# A minibinder for the MOSC domain of zebrafish mitochondrial amidoxime-reducing component 1

A phenylalanine projects from a loop of the target, the MOSC domain of Danio rerio mitochondrial amidoxime-reducing component 1, and meets both the strands and the helix of a 94-residue minibinder. None of these binders has been made or assayed; all structures and outcomes are computed.

Target: LKPQRPHEKEPLFPKDDEVAYPDAAPVMLMTEASVGDLNSRLDKDLSVFQFRPSIVVSDCEAFTEDTWDHIRIGEVELKRVIGCGRCLFTTVDPETGVFSRKEPLETLKTYRMTDPKQKTSPILGQYYTVRKTGVLHVGEPVYKI

Starting design: SYERLLMAETVPLNDANGNSFTVTGKLYQAKEGELYYDYLKVTVTREGKTYEFTYKSVPYPEPDGDVHVNPQEFMNFFRYEGMRQYEINKEYFQ

Edited residues are the binder's, and the residues they touch are the target's. Each variant is built on the baseline, the best design so far, and its edits carry forward only where stated.

## Around target Phe89

The first variant has tryptophan in place of both Leu40 and Phe74, which touch Phe89, and serine in place of Tyr55, which lies against Val92, Gly97 and Phe99. Carrying these edits, the binder is probably far weaker than the baseline. No reliable pose emerges; crowding around Phe89 and loss of the tyrosine ring are plausible causes.

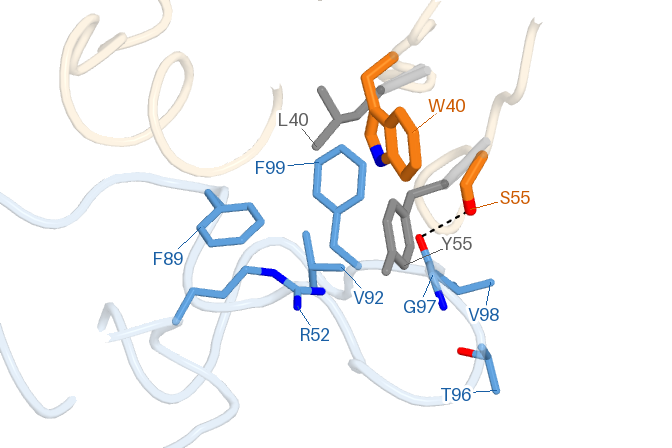
Serine at 55 and tryptophan at 40 near target Phe89, Val92 and Phe99, with old side chains gray, new ones orange and target residues blue. Here and below, any dashes link polar atoms that lie close in one sampled model; the description keeps to bonds found in a majority of the models.

Next come isoleucine in place of Val69, beside Phe89; valine in place of Gln72, against Tyr127; and proline in place of Glu73, which salt-bridges Arg86 and hydrogen-bonds to Thr90 and the Cys87 backbone. Set against the baseline, predicted binding is far inferior. Pro73 touches only Gly85, suggesting that the lost polar network is costly, and proline may also strain the helix.

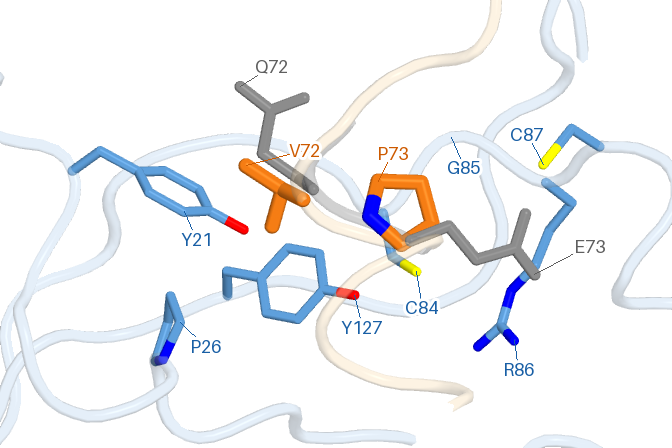
Proline at 73 and valine at 72 near target Arg86, Cys87 and Tyr127.

This variant has aspartate in place of His68, a loop residue against Thr120, and methionine in place of Gln72, against Tyr127. It adds glutamate in place of Asn17 and leucine in place of Glu87, neither in steady contact. The binder ends up binding better in the prediction and becomes the baseline. Asp68 salt-bridges Lys109 and pairs backbones with Leu88, while Leu87 reaches Phe13 and Val19. Either could help, but the pose also shifts.

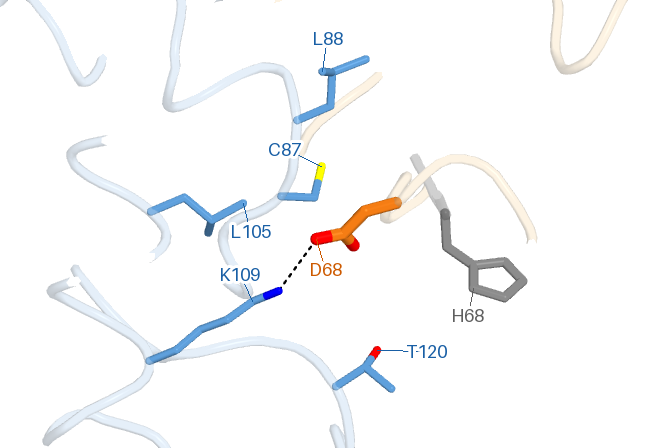
Aspartate in place of His68 near target Leu88, Lys109 and Thr120.

The edits here are valine in place of Leu27, on Phe89; phenylalanine in place of Leu40, on Phe89 and Phe99; glutamine in place of Asn70, on Cys87; and leucine in place of Arg84, on Phe13. Carrying them, the binder probably binds no differently. In a shifted pose, Phe40 adds Leu88 and Val92 and Gln70 hydrogen-bonds to Ser121, with no apparent net benefit.

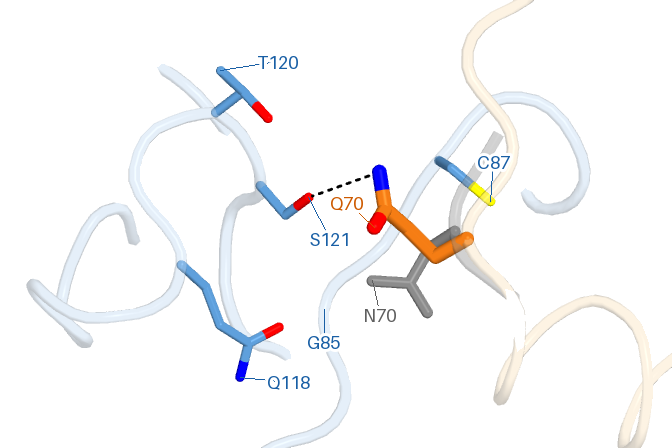
Glutamine in place of Asn70 near target Cys87 and Ser121.

Isoleucine in place of Val69, by Phe89, now accompanies proline in place of Met72, by Tyr127, and aspartate in place of Glu73, the partner of Arg86. Against the baseline, computed binding is inferior. Asp73 keeps the salt bridge but misses Phe89 and Thr90, so reach may matter as well as charge.

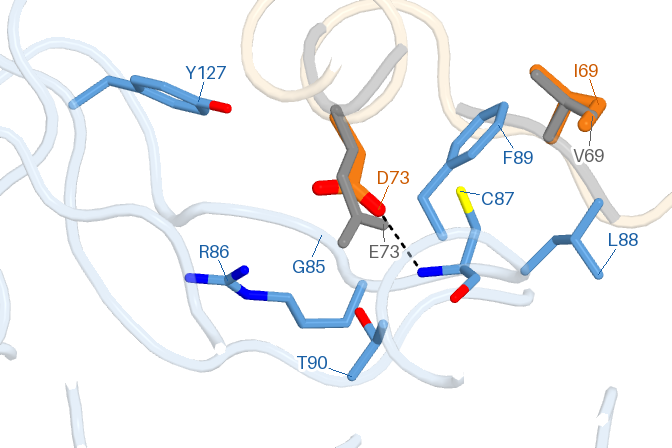
Aspartate at 73 and isoleucine at 69 near target Arg86, Phe89 and Thr90.

Phenylalanine in place of Leu27, a strand residue touching Phe89, comes with arginine in place of Phe53 and threonine in place of Gly65, both without steady contacts. The binder ends up with better predicted binding and becomes the baseline. Phe27 spans Leu88, Phe89 and Phe99, and Arg53 hydrogen-bonds to the Pro94 and Glu95 backbones. Broader nonpolar packing and a donor for backbone carbonyls may both contribute.

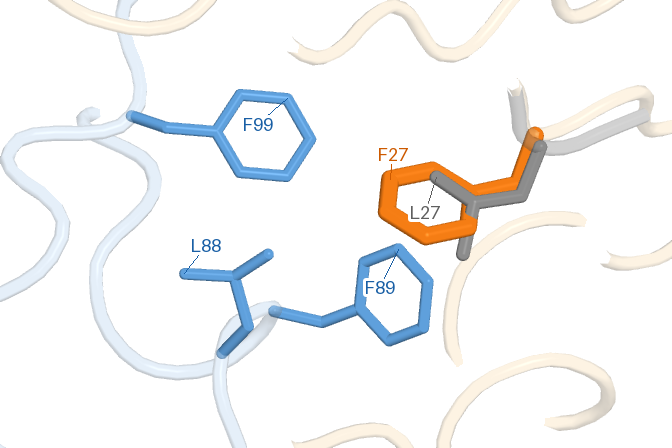
Phenylalanine in place of Leu27 near target Leu88, Phe89 and Phe99.

Isoleucine in place of Val69, which now touches Leu88 and Phe89, is paired with arginine in place of Ile88, which has no steady partner. With this pair, the binder is probably as strong as the baseline. Ile69 touches only Phe89, and binder Asp68 loses its contacts, which suggests they are dispensable here.

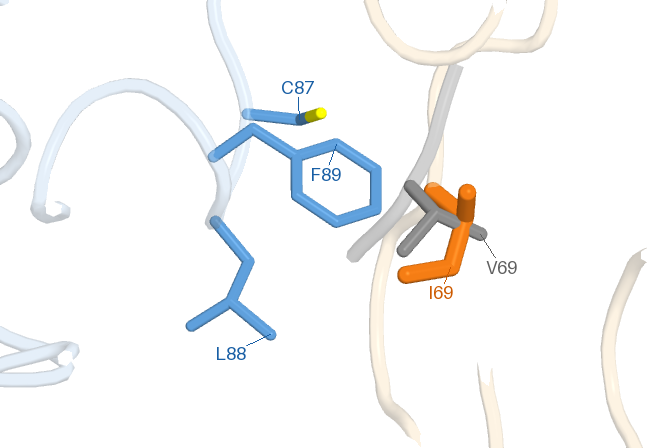
Isoleucine in place of Val69 near target Cys87, Leu88 and Phe89.

The same pair returns with threonine in place of Asn14, a strand residue off the interface. Compared with the baseline, modelled binding is indistinguishable. Thr14 grazes Pro6, and binder Asp68 again lets go without evident cost.

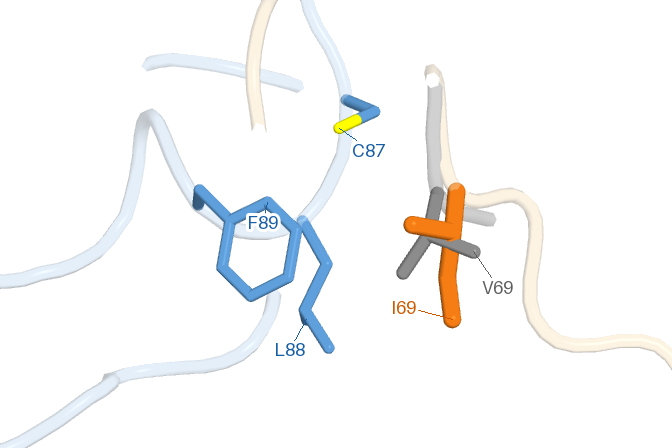
Isoleucine at 69 beside target Leu88 and Phe89.

## The Phe99 loop and its neighbours on the target

Alanine in place of Asp38, which salt-bridges Arg101, joins glutamate in place of Val58, which rests on Ser100 and Arg101. Predicted binding ends up slightly worse. Ala38 touches Phe99 and Glu58 keeps the backbone bond to it, but the salt bridge and valine packing vanish, perhaps explaining the small cost.

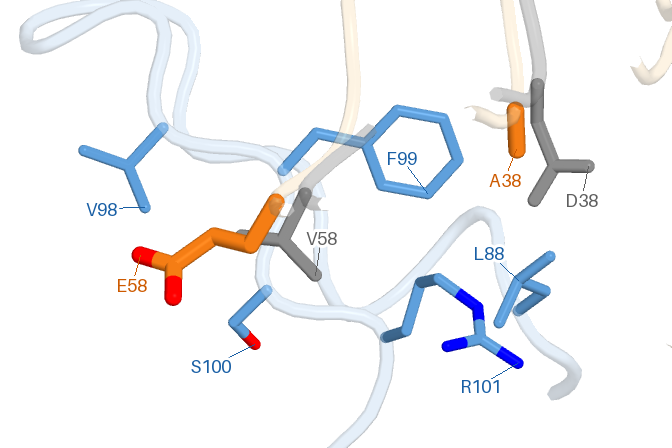
Glutamate at 58 and alanine at 38 near target Phe99, Ser100 and Arg101.

Valine in place of Lys56 and glutamate in place of Val58 alter residues backbone-bonded to Phe99. With them come leucine in place of Val69, on Leu88 and Phe89, and glutamate in place of Leu87, now without steady contact. So edited, the binder is probably weaker. The bonds to Phe99 survive, but position 58 leaves Arg101 and binder Leu40 leaves Phe99; no single cause stands out.

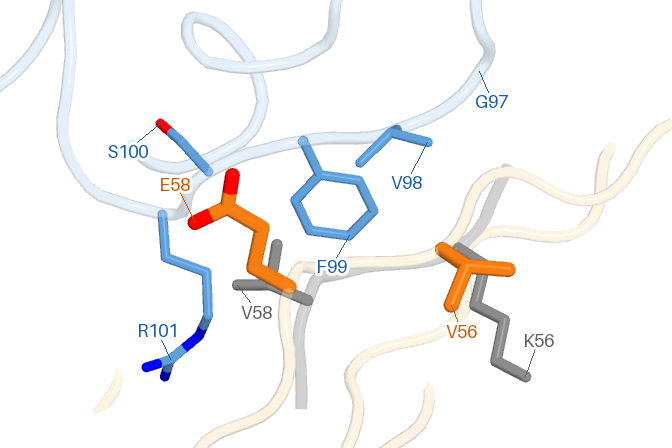
Glutamate at 58 and valine at 56 near target Gly97, Phe99 and Arg101.

Threonine in place of Asn14, off the interface, and isoleucine in place of Val69, on Leu88 and Phe89, now appear by themselves. Set against the baseline, predicted binding is indistinguishable. Ile69 keeps both contacts, so its extra carbon seems to add little.

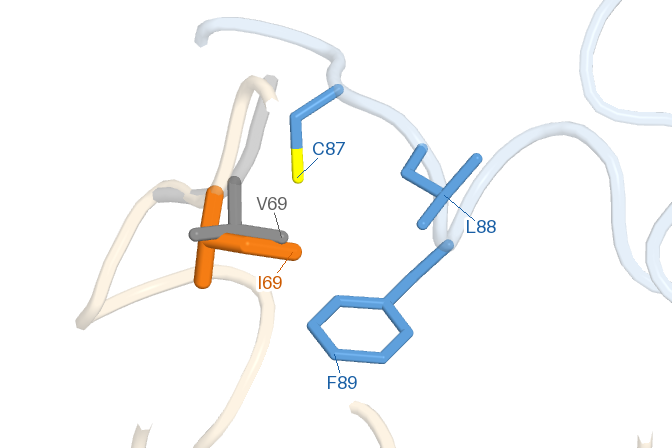
Isoleucine in place of Val69 alongside target Cys87, Leu88 and Phe89.

Leucine in place of Asp38, the partner of Arg101, comes with arginine in place of Lys56, backbone-bonded to Gly97 and Phe99; isoleucine in place of Thr54, which grazes Gly97; and serine in place of Thr65, off the interface. Computed binding ends up worse. Arg56 preserves the backbone bonds, while Leu38 lies against Phe99 and Arg101 but cannot pair with the charge, a possible cause.

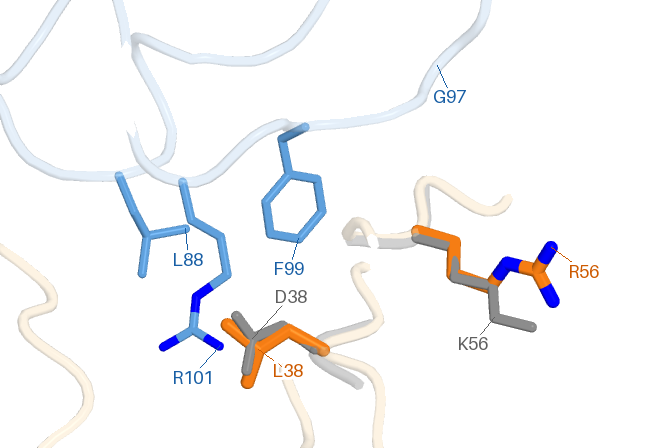
Arginine at 56 and leucine at 38 near target Gly97, Phe99 and Arg101.

## The binder's helix and sheet

Glutamate in place of Phe77, which covers Arg52, Phe89 and Val92, joins aspartate in place of Tyr80, on Arg52 and Glu10, and methionine in place of Leu40, on Phe89 and Phe99. Carrying these, the binder is probably far weaker. Met40 keeps its partners and both acids salt-bridge Arg52, which apparently cannot make up for the lost rings.

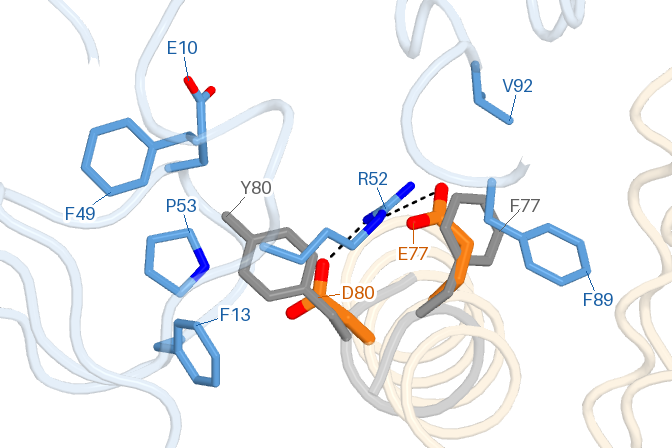
Aspartate at 80 and glutamate at 77 near target Arg52, Phe89 and Val92.

Threonine in place of Asn14 is combined with leucine in place of Phe78, in the helix; neither old residue steadily touches the target. Against the baseline, predicted binding is superior, and both edits carry forward. The new residues make no steady contact either, so the contacts leave this gain unexplained.

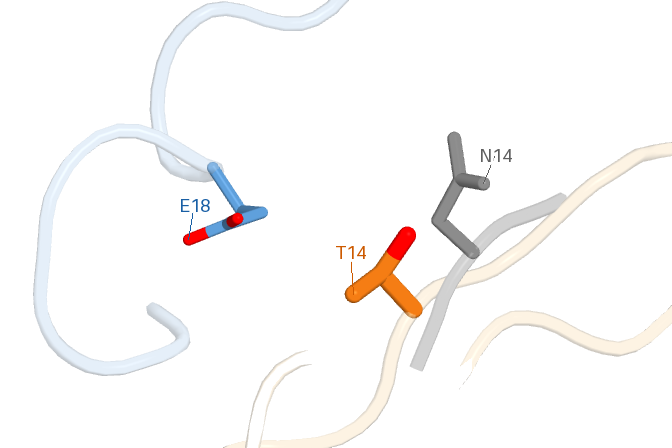
Threonine in place of Asn14, shown with target Glu18.

Phenylalanine goes in place of both Leu40, on Phe89 and Phe99, and Ser57, on Phe99 and Arg101. Off the interface come methionine in place of Ala16 and glutamine in place of Met83. Modelled binding ends up far worse. Phe57 occupies Leu88, Phe89 and Phe99, while binder Phe27 and Phe40 miss Phe99, suggesting competition for space.

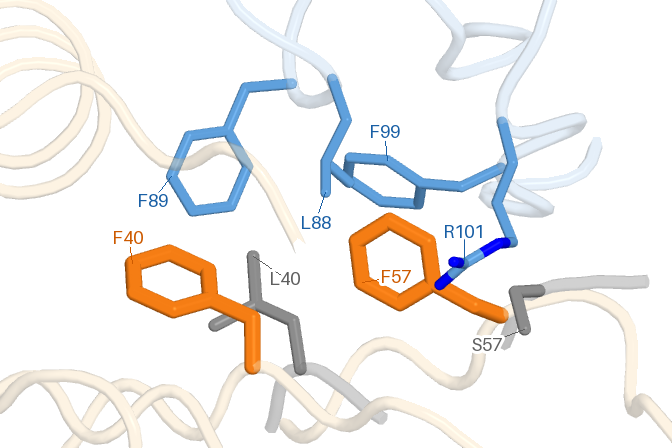
Phenylalanines at 57 and 40 near target Leu88, Phe89 and Phe99.

Leucine goes in place of Phe27, on Leu88, Phe89 and Phe99; of Tyr55, on Val92, Gly97 and Phe99; and of Val69, on Phe89. Glutamate goes in place of Leu87, which brushes Pro11. This binder is probably weaker than the baseline. Leu27 misses Leu88 and Leu55 misses Val92, so the smaller side chains may underfill the surface.

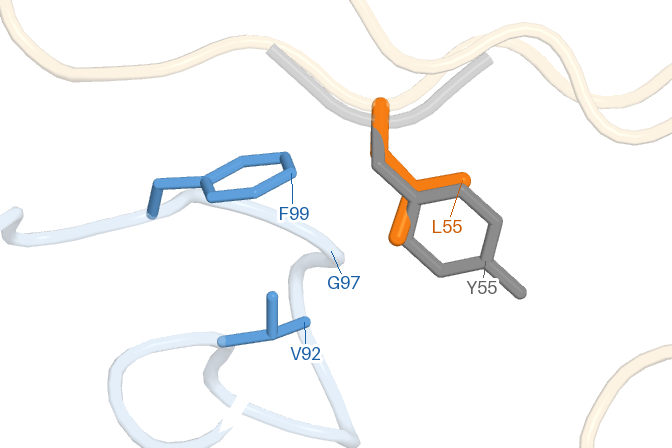
Leucine in place of Tyr55 near target Val92, Gly97 and Phe99.

Glutamine in place of Phe74 and glutamate in place of Phe77 change rings that touch Phe89. They accompany serine in place of Arg53, bonded to Pro94 and Glu95, and lysine in place of Leu87, near Pro11. Against the baseline, computed binding is far inferior. Ser53 loses those bonds, and polar groups now face Phe89, likely outweighing new salt bridges to Arg52 and Glu18.

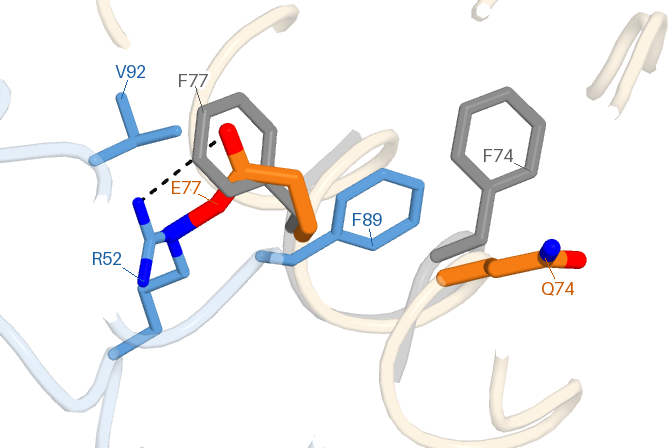
Glutamate at 77 and glutamine at 74 near target Arg52, Phe89 and Val92.

Isoleucine in place of Asn70 and glutamate in place of Asn76 change residues that hydrogen-bond to the Gly85 and Arg52 backbones, respectively. Aspartate in place of Glu81, which skims Pro94, accompanies them. Predicted binding ends up worse. Both hydrogen bonds disappear, plausibly because neither new side chain can donate one.

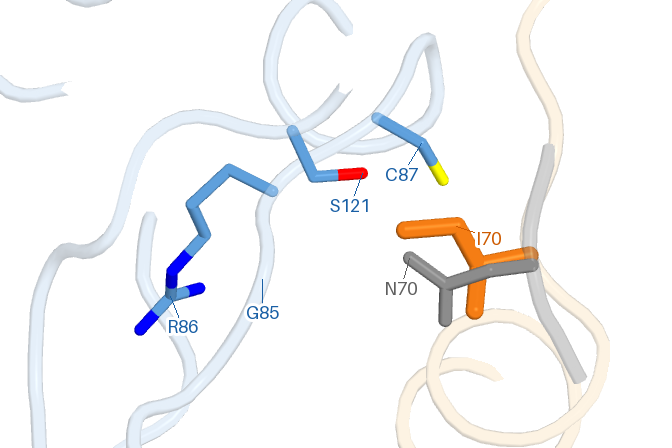
Isoleucine in place of Asn70 near target Gly85 and Cys87.

Leucine goes in place of Phe27 and Tyr55, both on Phe99, and of Arg53, bonded to Pro94 and Glu95, with glutamate in place of Tyr60, on Arg101. Carrying these edits, the binder is probably far weaker. Leu27 keeps only Leu88, Leu55 only Gly97, Leu53 nothing steady, and Glu60 scarcely reaches Arg101. Binder Lys56 also loses its backbone bonds, suggesting that side-chain packing holds this strand in place.

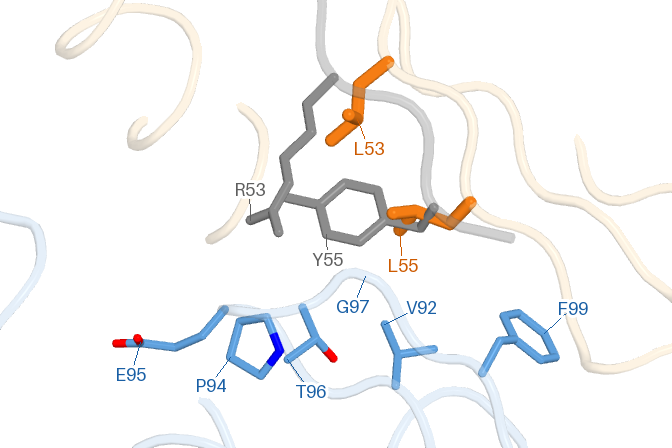
Leucines at 55 and 53 near target Val92, Pro94, Glu95 and Phe99.

## The whole interface

The best design is the variant with Thr14 and Leu78, which also inherits Glu17, Phe27, Arg53, Thr65, Asp68, Met72 and Leu87. It is predicted to bind far better than the start, with a confidently modelled interface.

Final design: SYERLLMAETVPLTDAEGNSFTVTGKFYQAKEGELYYDYLKVTVTREGKTYERTYKSVPYPEPDTDVDVNPMEFMNFLRYEGMRQYLINKEYFQ

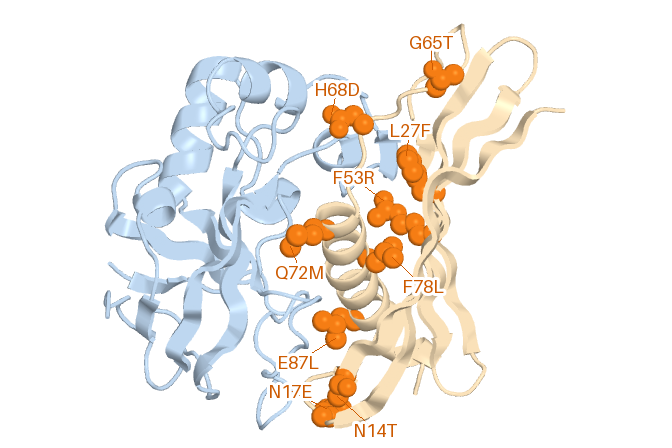
The final complex, with the target pale blue, the binder pale orange and side chains that differ from the start as orange spheres.

The predictions favor a nonpolar, largely aromatic surface over target Leu88, Phe89, Val92 and Phe99, supplied by binder Phe27, Leu40, Tyr55, Phe74 and Phe77, with valine or isoleucine at 69. Beside it, binder residues 56 and 58 pair backbones with the target's Phe99 loop.

Around that core, they favor glutamate at 73 for target Arg86 and Thr90, aspartate at 38 for target Arg101, and hydrogen-bond donors at 53, 70 and 76 for the target's backbone. Binder Asp68 suits target Lys109, though that bridge appears optional.

Because the edits come in groups, each preference is an inference. On that footing, the predictions favor avoiding proline or a shorter acid at 73, smaller side chains at 55, added rings at 40 and 57 together, and polar replacements for the rings at 74, 77 and 80, even when they offer a salt bridge.